The target is an ASCH domain-containing protein from Nocardioides.

Target sequence: MSDTESLVAAFWEVAKRRARLSSLPGYFGPSALESLAPPAWSFGDSADGEALLTELLASGSLTSEVPLSDYTDADEALPETGTLGILLDGAGAPVALVVTDEVQVSTAAAGETVSETLRVVYRA

Starting nanobody (VHH), numbered sequentially rather than by an antibody scheme: QVQLVESGGGLVQAGGSLRLSCAASRSIPIVLRMGWYRQAPGKQRELVADISRKGRTNYADSVKGRFTIARDNAKNTAYLQMNSLKPEDTAVYYCNARVRYPFSYNLWGQGTQVTVSS

Predicted starting complex, target first:
């Protein structure tokens, strides 16, 4: 078991007890508290990645906008509300449990855009 | 953690060629789109070229016919072949990858300097 996997597991044990998961939009299943930890990732350790992490932790949310064609050209499903994730800092330490809070498709002059809002539901 | 690492930049005479490469420092589960941006001193960062997972490309008008973007999906690596270089192509070139896991966001490289002398 890697050091990151151990840190994520410990973080998840605390987060799942402290977060009010049953009240989140799109959340299903009382067993989410018993399941494996959500996927863990970082925005990377570049200046741009650090800025995203800082914004998310400071404001509690982060919205990204991606052309719909990026998903369809990749044969990837759109993001779904209620999807959980564990955010790592640039050193690989877990810092927040986050949820996809809102997904919207809107039309802009250049075509359709998918807006995905990530929200912090627990932080260490 | 994950970084995008550019290589292949440098000094070249006008009319010359360079090939930039961009690779992830570790595996990325889902890469939606890869691309190259550039920023000259005093200017905003601008798109040069990008390429979708299926190979659909976009180019800035200023580089069409001279630059070619390609992508190796198995390696999550992007390449930019730059031919017929001009002094106005001088800039720092940044790799960009739009990734998902589970949230979609942009990864950026640290940039590589391309200098075209006349």
């Amino acid at each position: 078991m890697s050091d990151t996997e151990s840190l994520v597991a410990a973080f998840w044990e605390v987060a799942k007890r402290r977060a009010r998961l049953s009240s989140l939009p799109g959340y299903f299943g009382p067993s989410a508290l018993e399941s494996l930890a959500p996927p863990a990732w970082s925005f990377g350790d570049s200046a741009d990645g650090e800025a995203l992490l800082t914004e998310l932790l400071a404001s509690g949310s982060l919205t990204s906008e991606v052309p719909l064609s990026d998903y369809t050209d990749a044969d990837e499903a759109l993001p779904e509300t209620g999807t959980l994730g564990i955010l790592l800092d640039g050193a690989g330490a877990p810092v927040a449990l986050v949820v996809t809070d809102e997904v919207q498709v809107s039309t802009a002059a250049a075509g359709e855009t998918v807006s995905e809002t990530l929200r912090v539901v627990y932080r260490a | 953690q994950v970084q995008l690492v550019e290589s292949g930049g440098g000094l070249v005479q006008a009319g010359g060629s360079l090939r930039l490469s961009c690779a992830a420092s570790r595996s990325i589960p889902i890469v939606l789109r890869m691309g190259w941006y550039r920023q000259a001193p005093g200017k905003q960062r601008e798109l040069v070229a990008d390429i979708s997972r299926k190979g659909r490309t976009n180019y800035a008008d200023s580089v069409k016919g001279r630059f070619t973007i390609a992508r190796d999906n198995a390696k999550n690596t992007a390449y930019l072949q730059m031919n017929s270089l001009k002094p106005e192509d001088t800039a720092v070139y940044y790799c960009n990858a739009r990734v998902r896991y589970p949230f979609s966001y942009n990864l950026w490289g640290q940039g590589t300097q391309v200098t075209v002398s006349s």

Every structure and every effect on binding described here comes from computation, not from experiment.

## Variant 1: R33I/F103P

Should R33I/F103P be avoided?

Prediction: Yes, binding drops sharply from that of the starting design, our first reference.

In the reference, the binder's R33 in CDR1 forms a salt bridge with target D70, and its F103 in CDR3 lies against target W41, L62, S64, E116 and L118. The variant cannot be placed reliably on the target. Isoleucine removes a charge, while proline removes an aromatic ring and constrains the backbone, so either could be responsible.

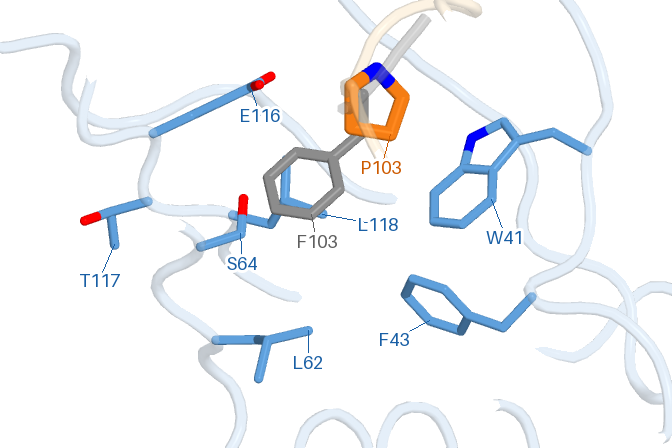
F103P near target W41, L62, S64, E116 and L118, with the old side chain gray, the new one orange and target residues blue. Each close-up shows one of several predicted models, with close polar atoms joined by dashes; some don't hold up in repeat predictions, and the text doesn't count them.

## Variant 2: K54R

Does K54R affect how the nanobody binds the target?

Prediction: It doesn't appear to.

At CDR2 position 54, lysine and arginine both touch target D73 and form a salt bridge with target D75. Either long, positive side chain seems to suit this acidic stretch. The reference keeps K54.

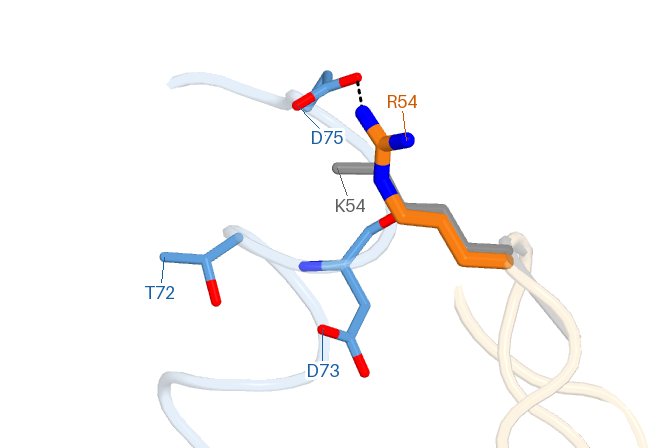
K54R beside target T72, D73 and D75.

## Variant 3: S52T

Put plainly, does S52T help or harm binding?

Prediction: Neither, really.

The binder's S52, in CDR2, rests against target D73. Threonine keeps the hydroxyl and the contact, and its extra methyl group finds no new partner. S52 stays.

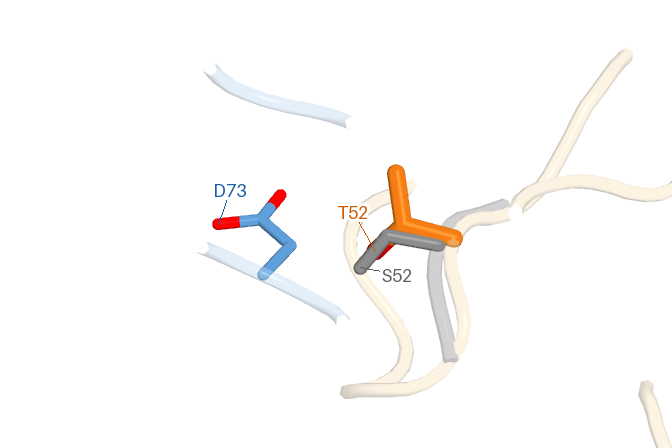
S52T beside target D73.

## Variant 4: L32T/L107Y

What's the binding outcome of L32T/L107Y?

Prediction: A large reduction.

The binder's L32, in CDR1, sits against target Y71 and E76, while its L107, in CDR3, only grazes target F43 and G44. The variant yields no trustworthy binding arrangement. Threonine may cover Y71 poorly, or tyrosine may be too bulky at 107, and the pair cannot tell us which. Neither is kept.

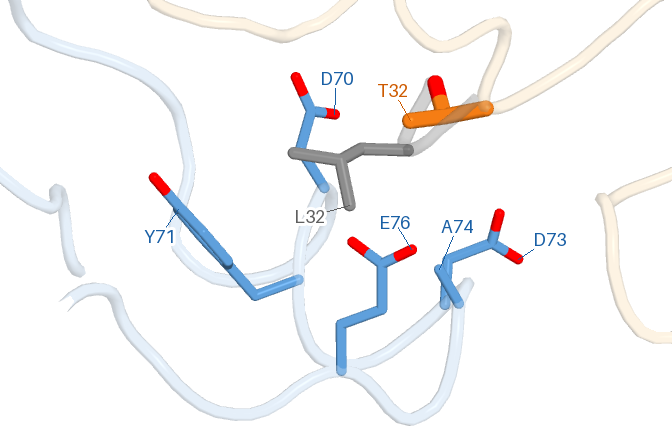
L32T near target D70, Y71, A74 and E76.

## Variant 5: R98L/R100K

How does R98L/R100K compare with the reference in affinity for the target?

Prediction: It outperforms the reference.

Both positions are in CDR3. Leucine at 98 gives up arginine's salt bridge with target D70 but still touches D70 and target V66. Lysine at 100 stays against target Y71, trading hydrogen bonds to the backbone of target A77 and L78 for contact with target P79. The binder's Y101 also loses touch with target P39.

Leucine may suit the nonpolar V66, and the binder's R33 is already there to pair with D70, but neither replacement can be credited alone. This variant becomes the reference.

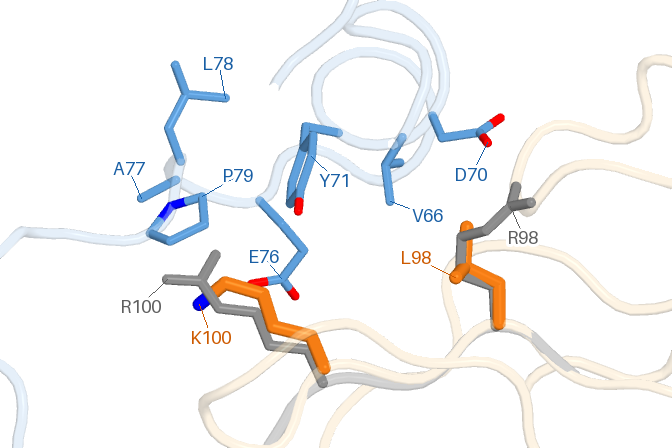
R98L/R100K with target V66, D70, Y71, A77, L78 and P79.

## Variant 6: S104Y

Does S104Y leave binding unchanged?

Prediction: No, binding goes down steeply.

The backbone of the binder's S104, in CDR3, hydrogen-bonds to target S64 and E116, and the residue also hydrogen-bonds to target Y71. With tyrosine, no dependable complex emerges. A large ring probably cannot fit where the loop runs so close to the target's strands. S104 stays.

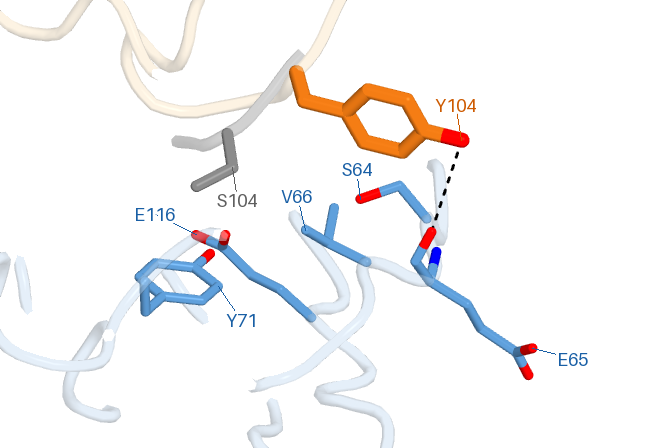
S104Y among target S64, V66, Y71 and E116.

## Variant 7: Y101P

Should Y101P be avoided?

Prediction: Not necessarily; it's neutral.

Proline at this CDR3 position lies against target W41, as tyrosine does, so the aromatic ring seems dispensable. Elsewhere, the binder's K100 gains contact with target E76, while its Q1, Q3 and R53 lose contacts, with no net effect. The reference keeps Y101.

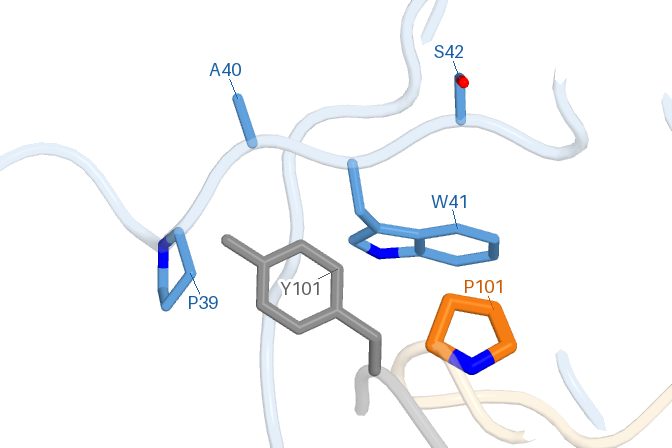
Y101P near target P39, W41 and S42.

## Variant 8: N106M

Does N106M make a difference to binding?

Prediction: It doesn't seem to.

Asparagine and methionine at CDR3 position 106 both only brush target L52, so the more hydrophobic side chain has little to bury against. The binder's framework residues Q1 and Q3 lose some contacts at no apparent cost. N106 stays.

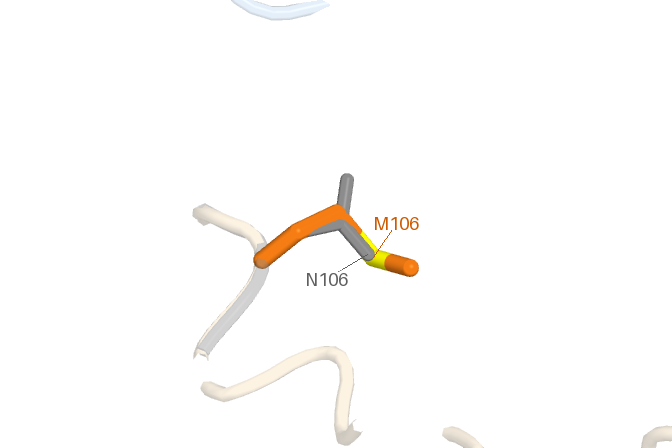
N106M, with no target residue close enough to be drawn.

## Variant 9: L32F/F103W

Does L32F/F103W help or harm binding?

Prediction: It harms binding.

Phenylalanine at binder position 32 adds target V66, D70 and A74 to leucine's contacts. Tryptophan at 103 adds target T63 and a hydrogen bond to the backbone of target E116, and the binder's K100 gains a salt bridge with E116.

However, the binder's R53 loses its hydrogen bond to target A74, and its Q1 and Q3 lose contacts. The same losses accompany the neutral Y101P, so they hardly explain the decline. One or both larger rings may fit with strain: touching more of the target need not mean fitting better. Neither is kept.

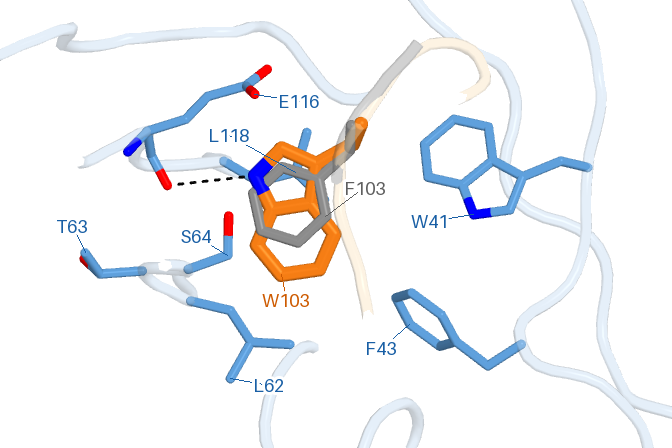
F103W among target W41, F43, L62, T63, S64, E116 and L118.

## Variant 10: R53L/F103D

What happens to binding with R53L/F103D?

Prediction: A large reduction.

In the reference, the binder's R53, in CDR2, forms a salt bridge with target E76 and a hydrogen bond to the backbone of target A74. Leucine can make neither. Aspartate at 103 brings a negative charge to a largely hydrophobic site beside target E116, a likely mismatch, though it is not tested alone. The variant has no reliable docked structure and is set aside.

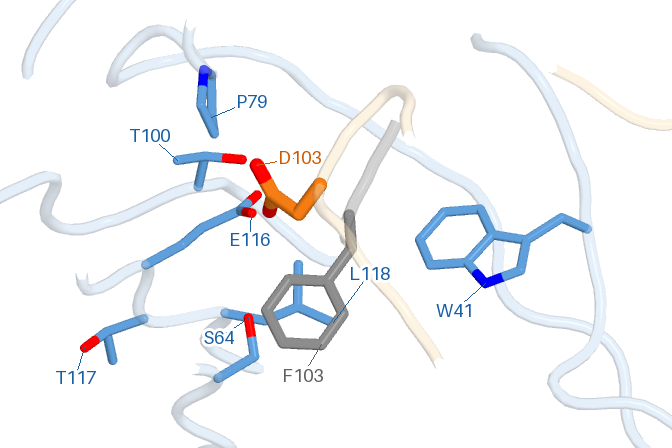
F103D, laid onto the earlier design's pose, near target W41, S64, E116 and L118.

## Variant 11: Y105F

How does Y105F compare with the reference in affinity?

Prediction: It binds better than the reference.

The binder's Y105, in CDR3, nestles against target W41, F43 and L52 and hydrogen-bonds to the backbone of target S42. Phenylalanine keeps the nonpolar contacts and loses that bond. In such hydrophobic surroundings, the bond may not repay the cost of drawing a hydroxyl out of water. Y105F joins the reference.

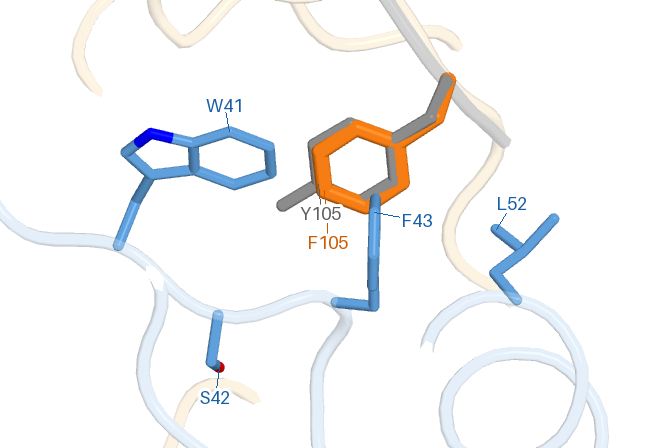
Y105F with target W41, S42, F43 and L52.

## Variant 12: I30T

Does I30T leave binding unchanged?

Prediction: Yes, essentially unchanged.

Isoleucine and threonine at CDR1 position 30 both touch target E76, and the binder's Q1 picks up contact with target G44. A hydrophobic side chain seems unnecessary beside this glutamate. The reference stays as it is.

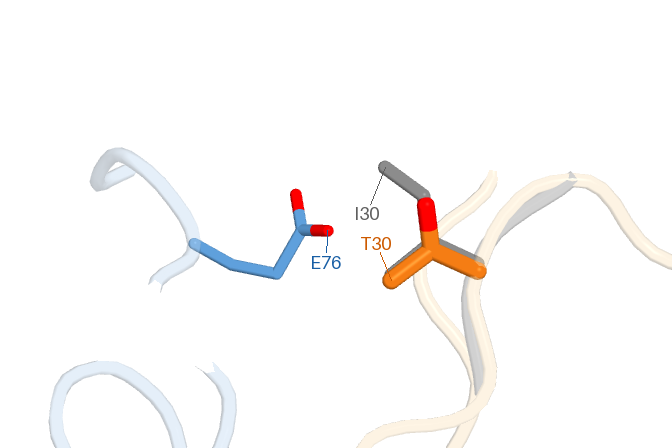
I30T beside target E76.

## Variant 13: I30T/R53A

Should I30T/R53A be avoided?

Prediction: No, it boosts binding.

The binder's T30 again touches target E76. Alanine at 53 stays against target A74 but loses arginine's hydrogen bond there and its salt bridge with E76. The binder's K100 now forms a salt bridge with E76, while its K54 loses one with target D75.

Since I30T alone is neutral, the gain points to R53A, at least alongside T30. Removing the arginine may free E76 to pair with K100. It also shows that R53 is dispensable, adding to the suspicion of F103D in variant 10. Both I30T and R53A enter the reference.

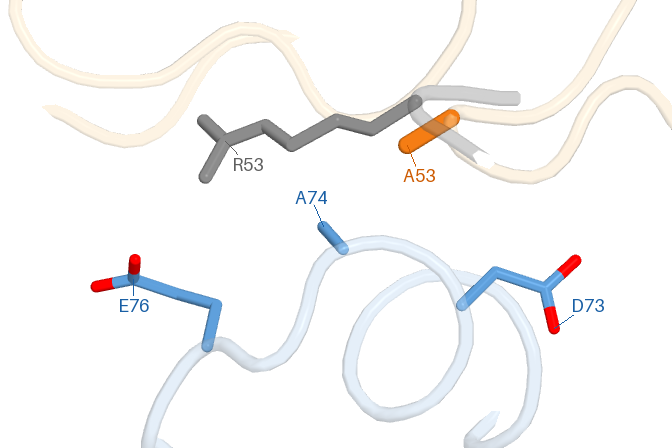
R53A near target D73, A74 and E76.

## Variant 14: L32S/L107F

Does L32S/L107F affect how the nanobody binds?

Prediction: It seems to: binding weakens greatly.

Serine at binder position 32 loses leucine's contact with target Y71 and only skims target D70 and E76. Phenylalanine at 107 scarcely reaches target F43. The nanobody shifts, its Q1 leaving target S42 and G90 while its K54, R56 and K100 find new contacts around target D70, D73 and A74.

As in variant 4, a small polar residue at 32 comes with an aromatic one at 107. Losing leucine is the likelier cause, given how little 107 touches, but the two remain unseparated. Neither is kept.

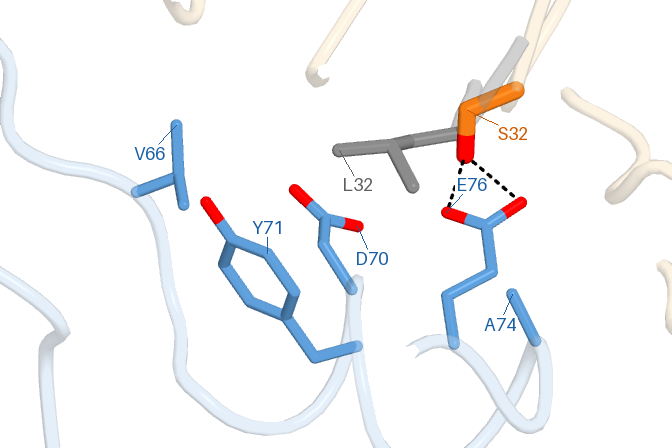
L32S near target D70, Y71 and E76.

## Variant 15: L98T

Does L98T help binding or harm it?

Prediction: Neither, really.

Threonine at binder position 98 keeps the contact with target V66 and loses the one with target D70, while the binder's K54 gains a salt bridge with target D73. Leucine's full nonpolar bulk is evidently not required, so contact with V66 from a smaller, uncharged residue may be enough. L98 stays.

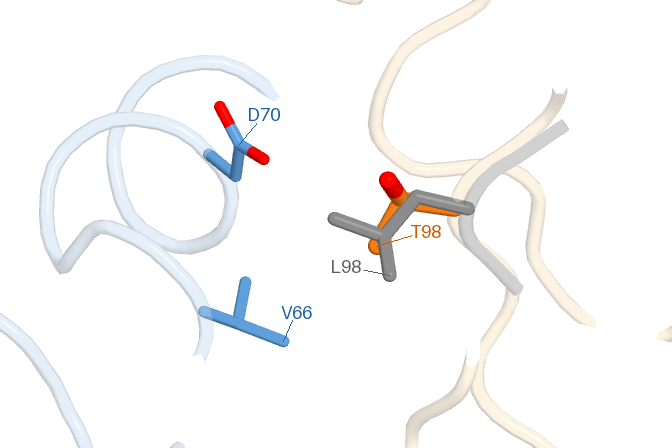
L98T beside target V66 and D70.

## Variant 16: K54Y

What's the binding outcome of K54Y?

Prediction: A reduction.

Tyrosine touches target D73, as lysine does, but the binder's R33 loses its close packing with target D70. K54 has no salt bridge in this reference, yet its charge may still attract target D73 and D75 from a distance. That would also fit arginine's serving equally well in variant 2. K54 stays.

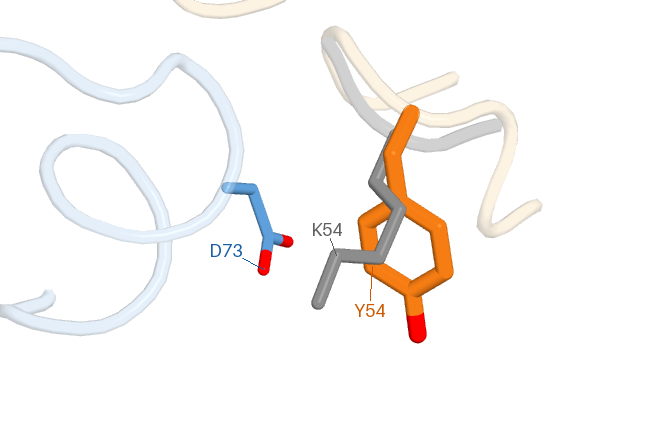
K54Y beside target D73.

## Variant 17: N106A

How does N106A measure up to the reference in affinity?

Prediction: It matches the reference closely.

Alanine at binder position 106, like asparagine, hardly reaches target L52. With methionine also neutral, this side chain appears to contribute little. N106 stays.

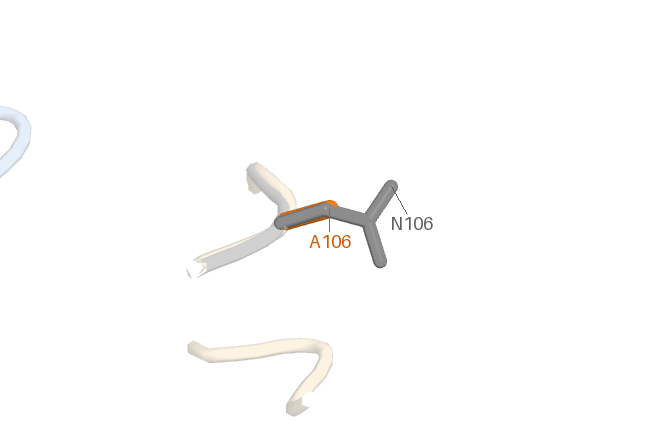
N106A, with no target residue near enough to be drawn.

## Variant 18: R33K

Does R33K leave binding unchanged?

Prediction: Yes, it stays about the same.

Lysine preserves arginine's contact and salt bridge with target D70, although the binder's K100 loses packing against target E76 and P79. Either positive residue seems adequate at 33, and the reference keeps R33.

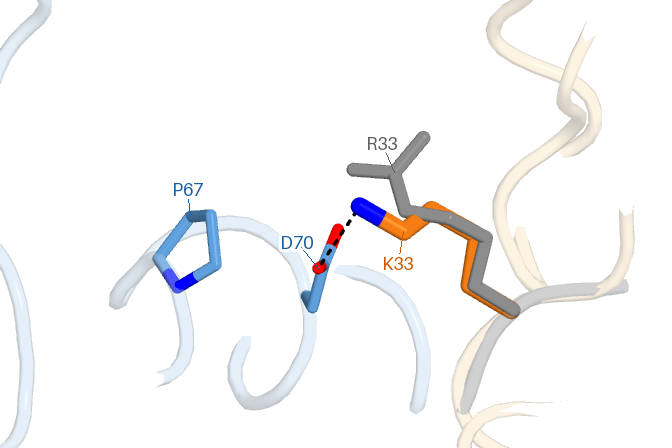
R33K beside target P67 and D70.

## The resulting design

The best design overall is variant 13, which carries I30T/R53A/R98L/R100K/Y105F. Its complex is modelled with confidence, and it is predicted to bind far better than the starting nanobody.

Final sequence: QVQLVESGGGLVQAGGSLRLSCAASRSIPTVLRMGWYRQAPGKQRELVADISAKGRTNYADSVKGRFTIARDNAKNTAYLQMNSLKPEDTAVYYCNALVKYPFSFNLWGQGTQVTVSS

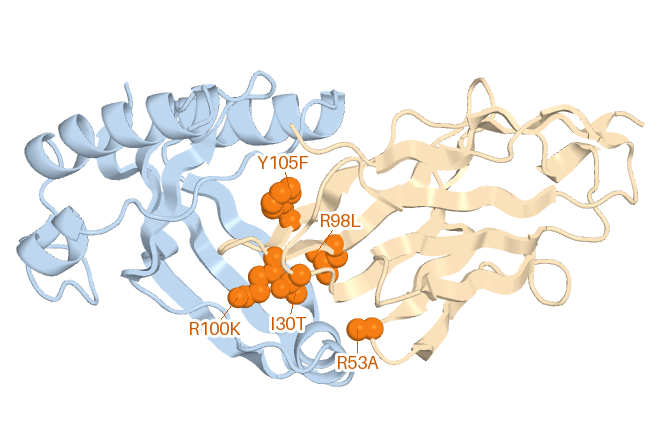
The whole final complex, with the target pale blue, the binder pale orange and the side chains that differ from the start as orange spheres.

## What this target wants

The predictions favor a CDR3 that covers the target's hydrophobic patch around W41, F43, L52, L62 and L118, with phenylalanine at binder positions 103 and 105. Between them, a small serine at 104 appears to let the backbone hydrogen-bond to target S64 and E116. Leucine at binder position 32, against target Y71, is also worth keeping. Every variant altering 32 or 103 fares worse, though each carries a second replacement.

Along the target's acidic stretch, the predictions favor well-placed positive charges: arginine or lysine at binder position 33 for D70, either at 54 near D73, and lysine at 100 for E76. More salt bridges are not automatically better, since the improvements include alanine at 53 and, together with K100, leucine at 98. Binder positions 30, 52, 101 and 106 tolerate the replacements tried.

The predictions argue against a bulky residue at binder position 104, tyrosine at 54 and a tyrosine hydroxyl at 105. Less certainly, they discourage proline or a negative charge at 103, small polar residues at 32 combined with aromatics at 107, and enlarging 32 and 103 together.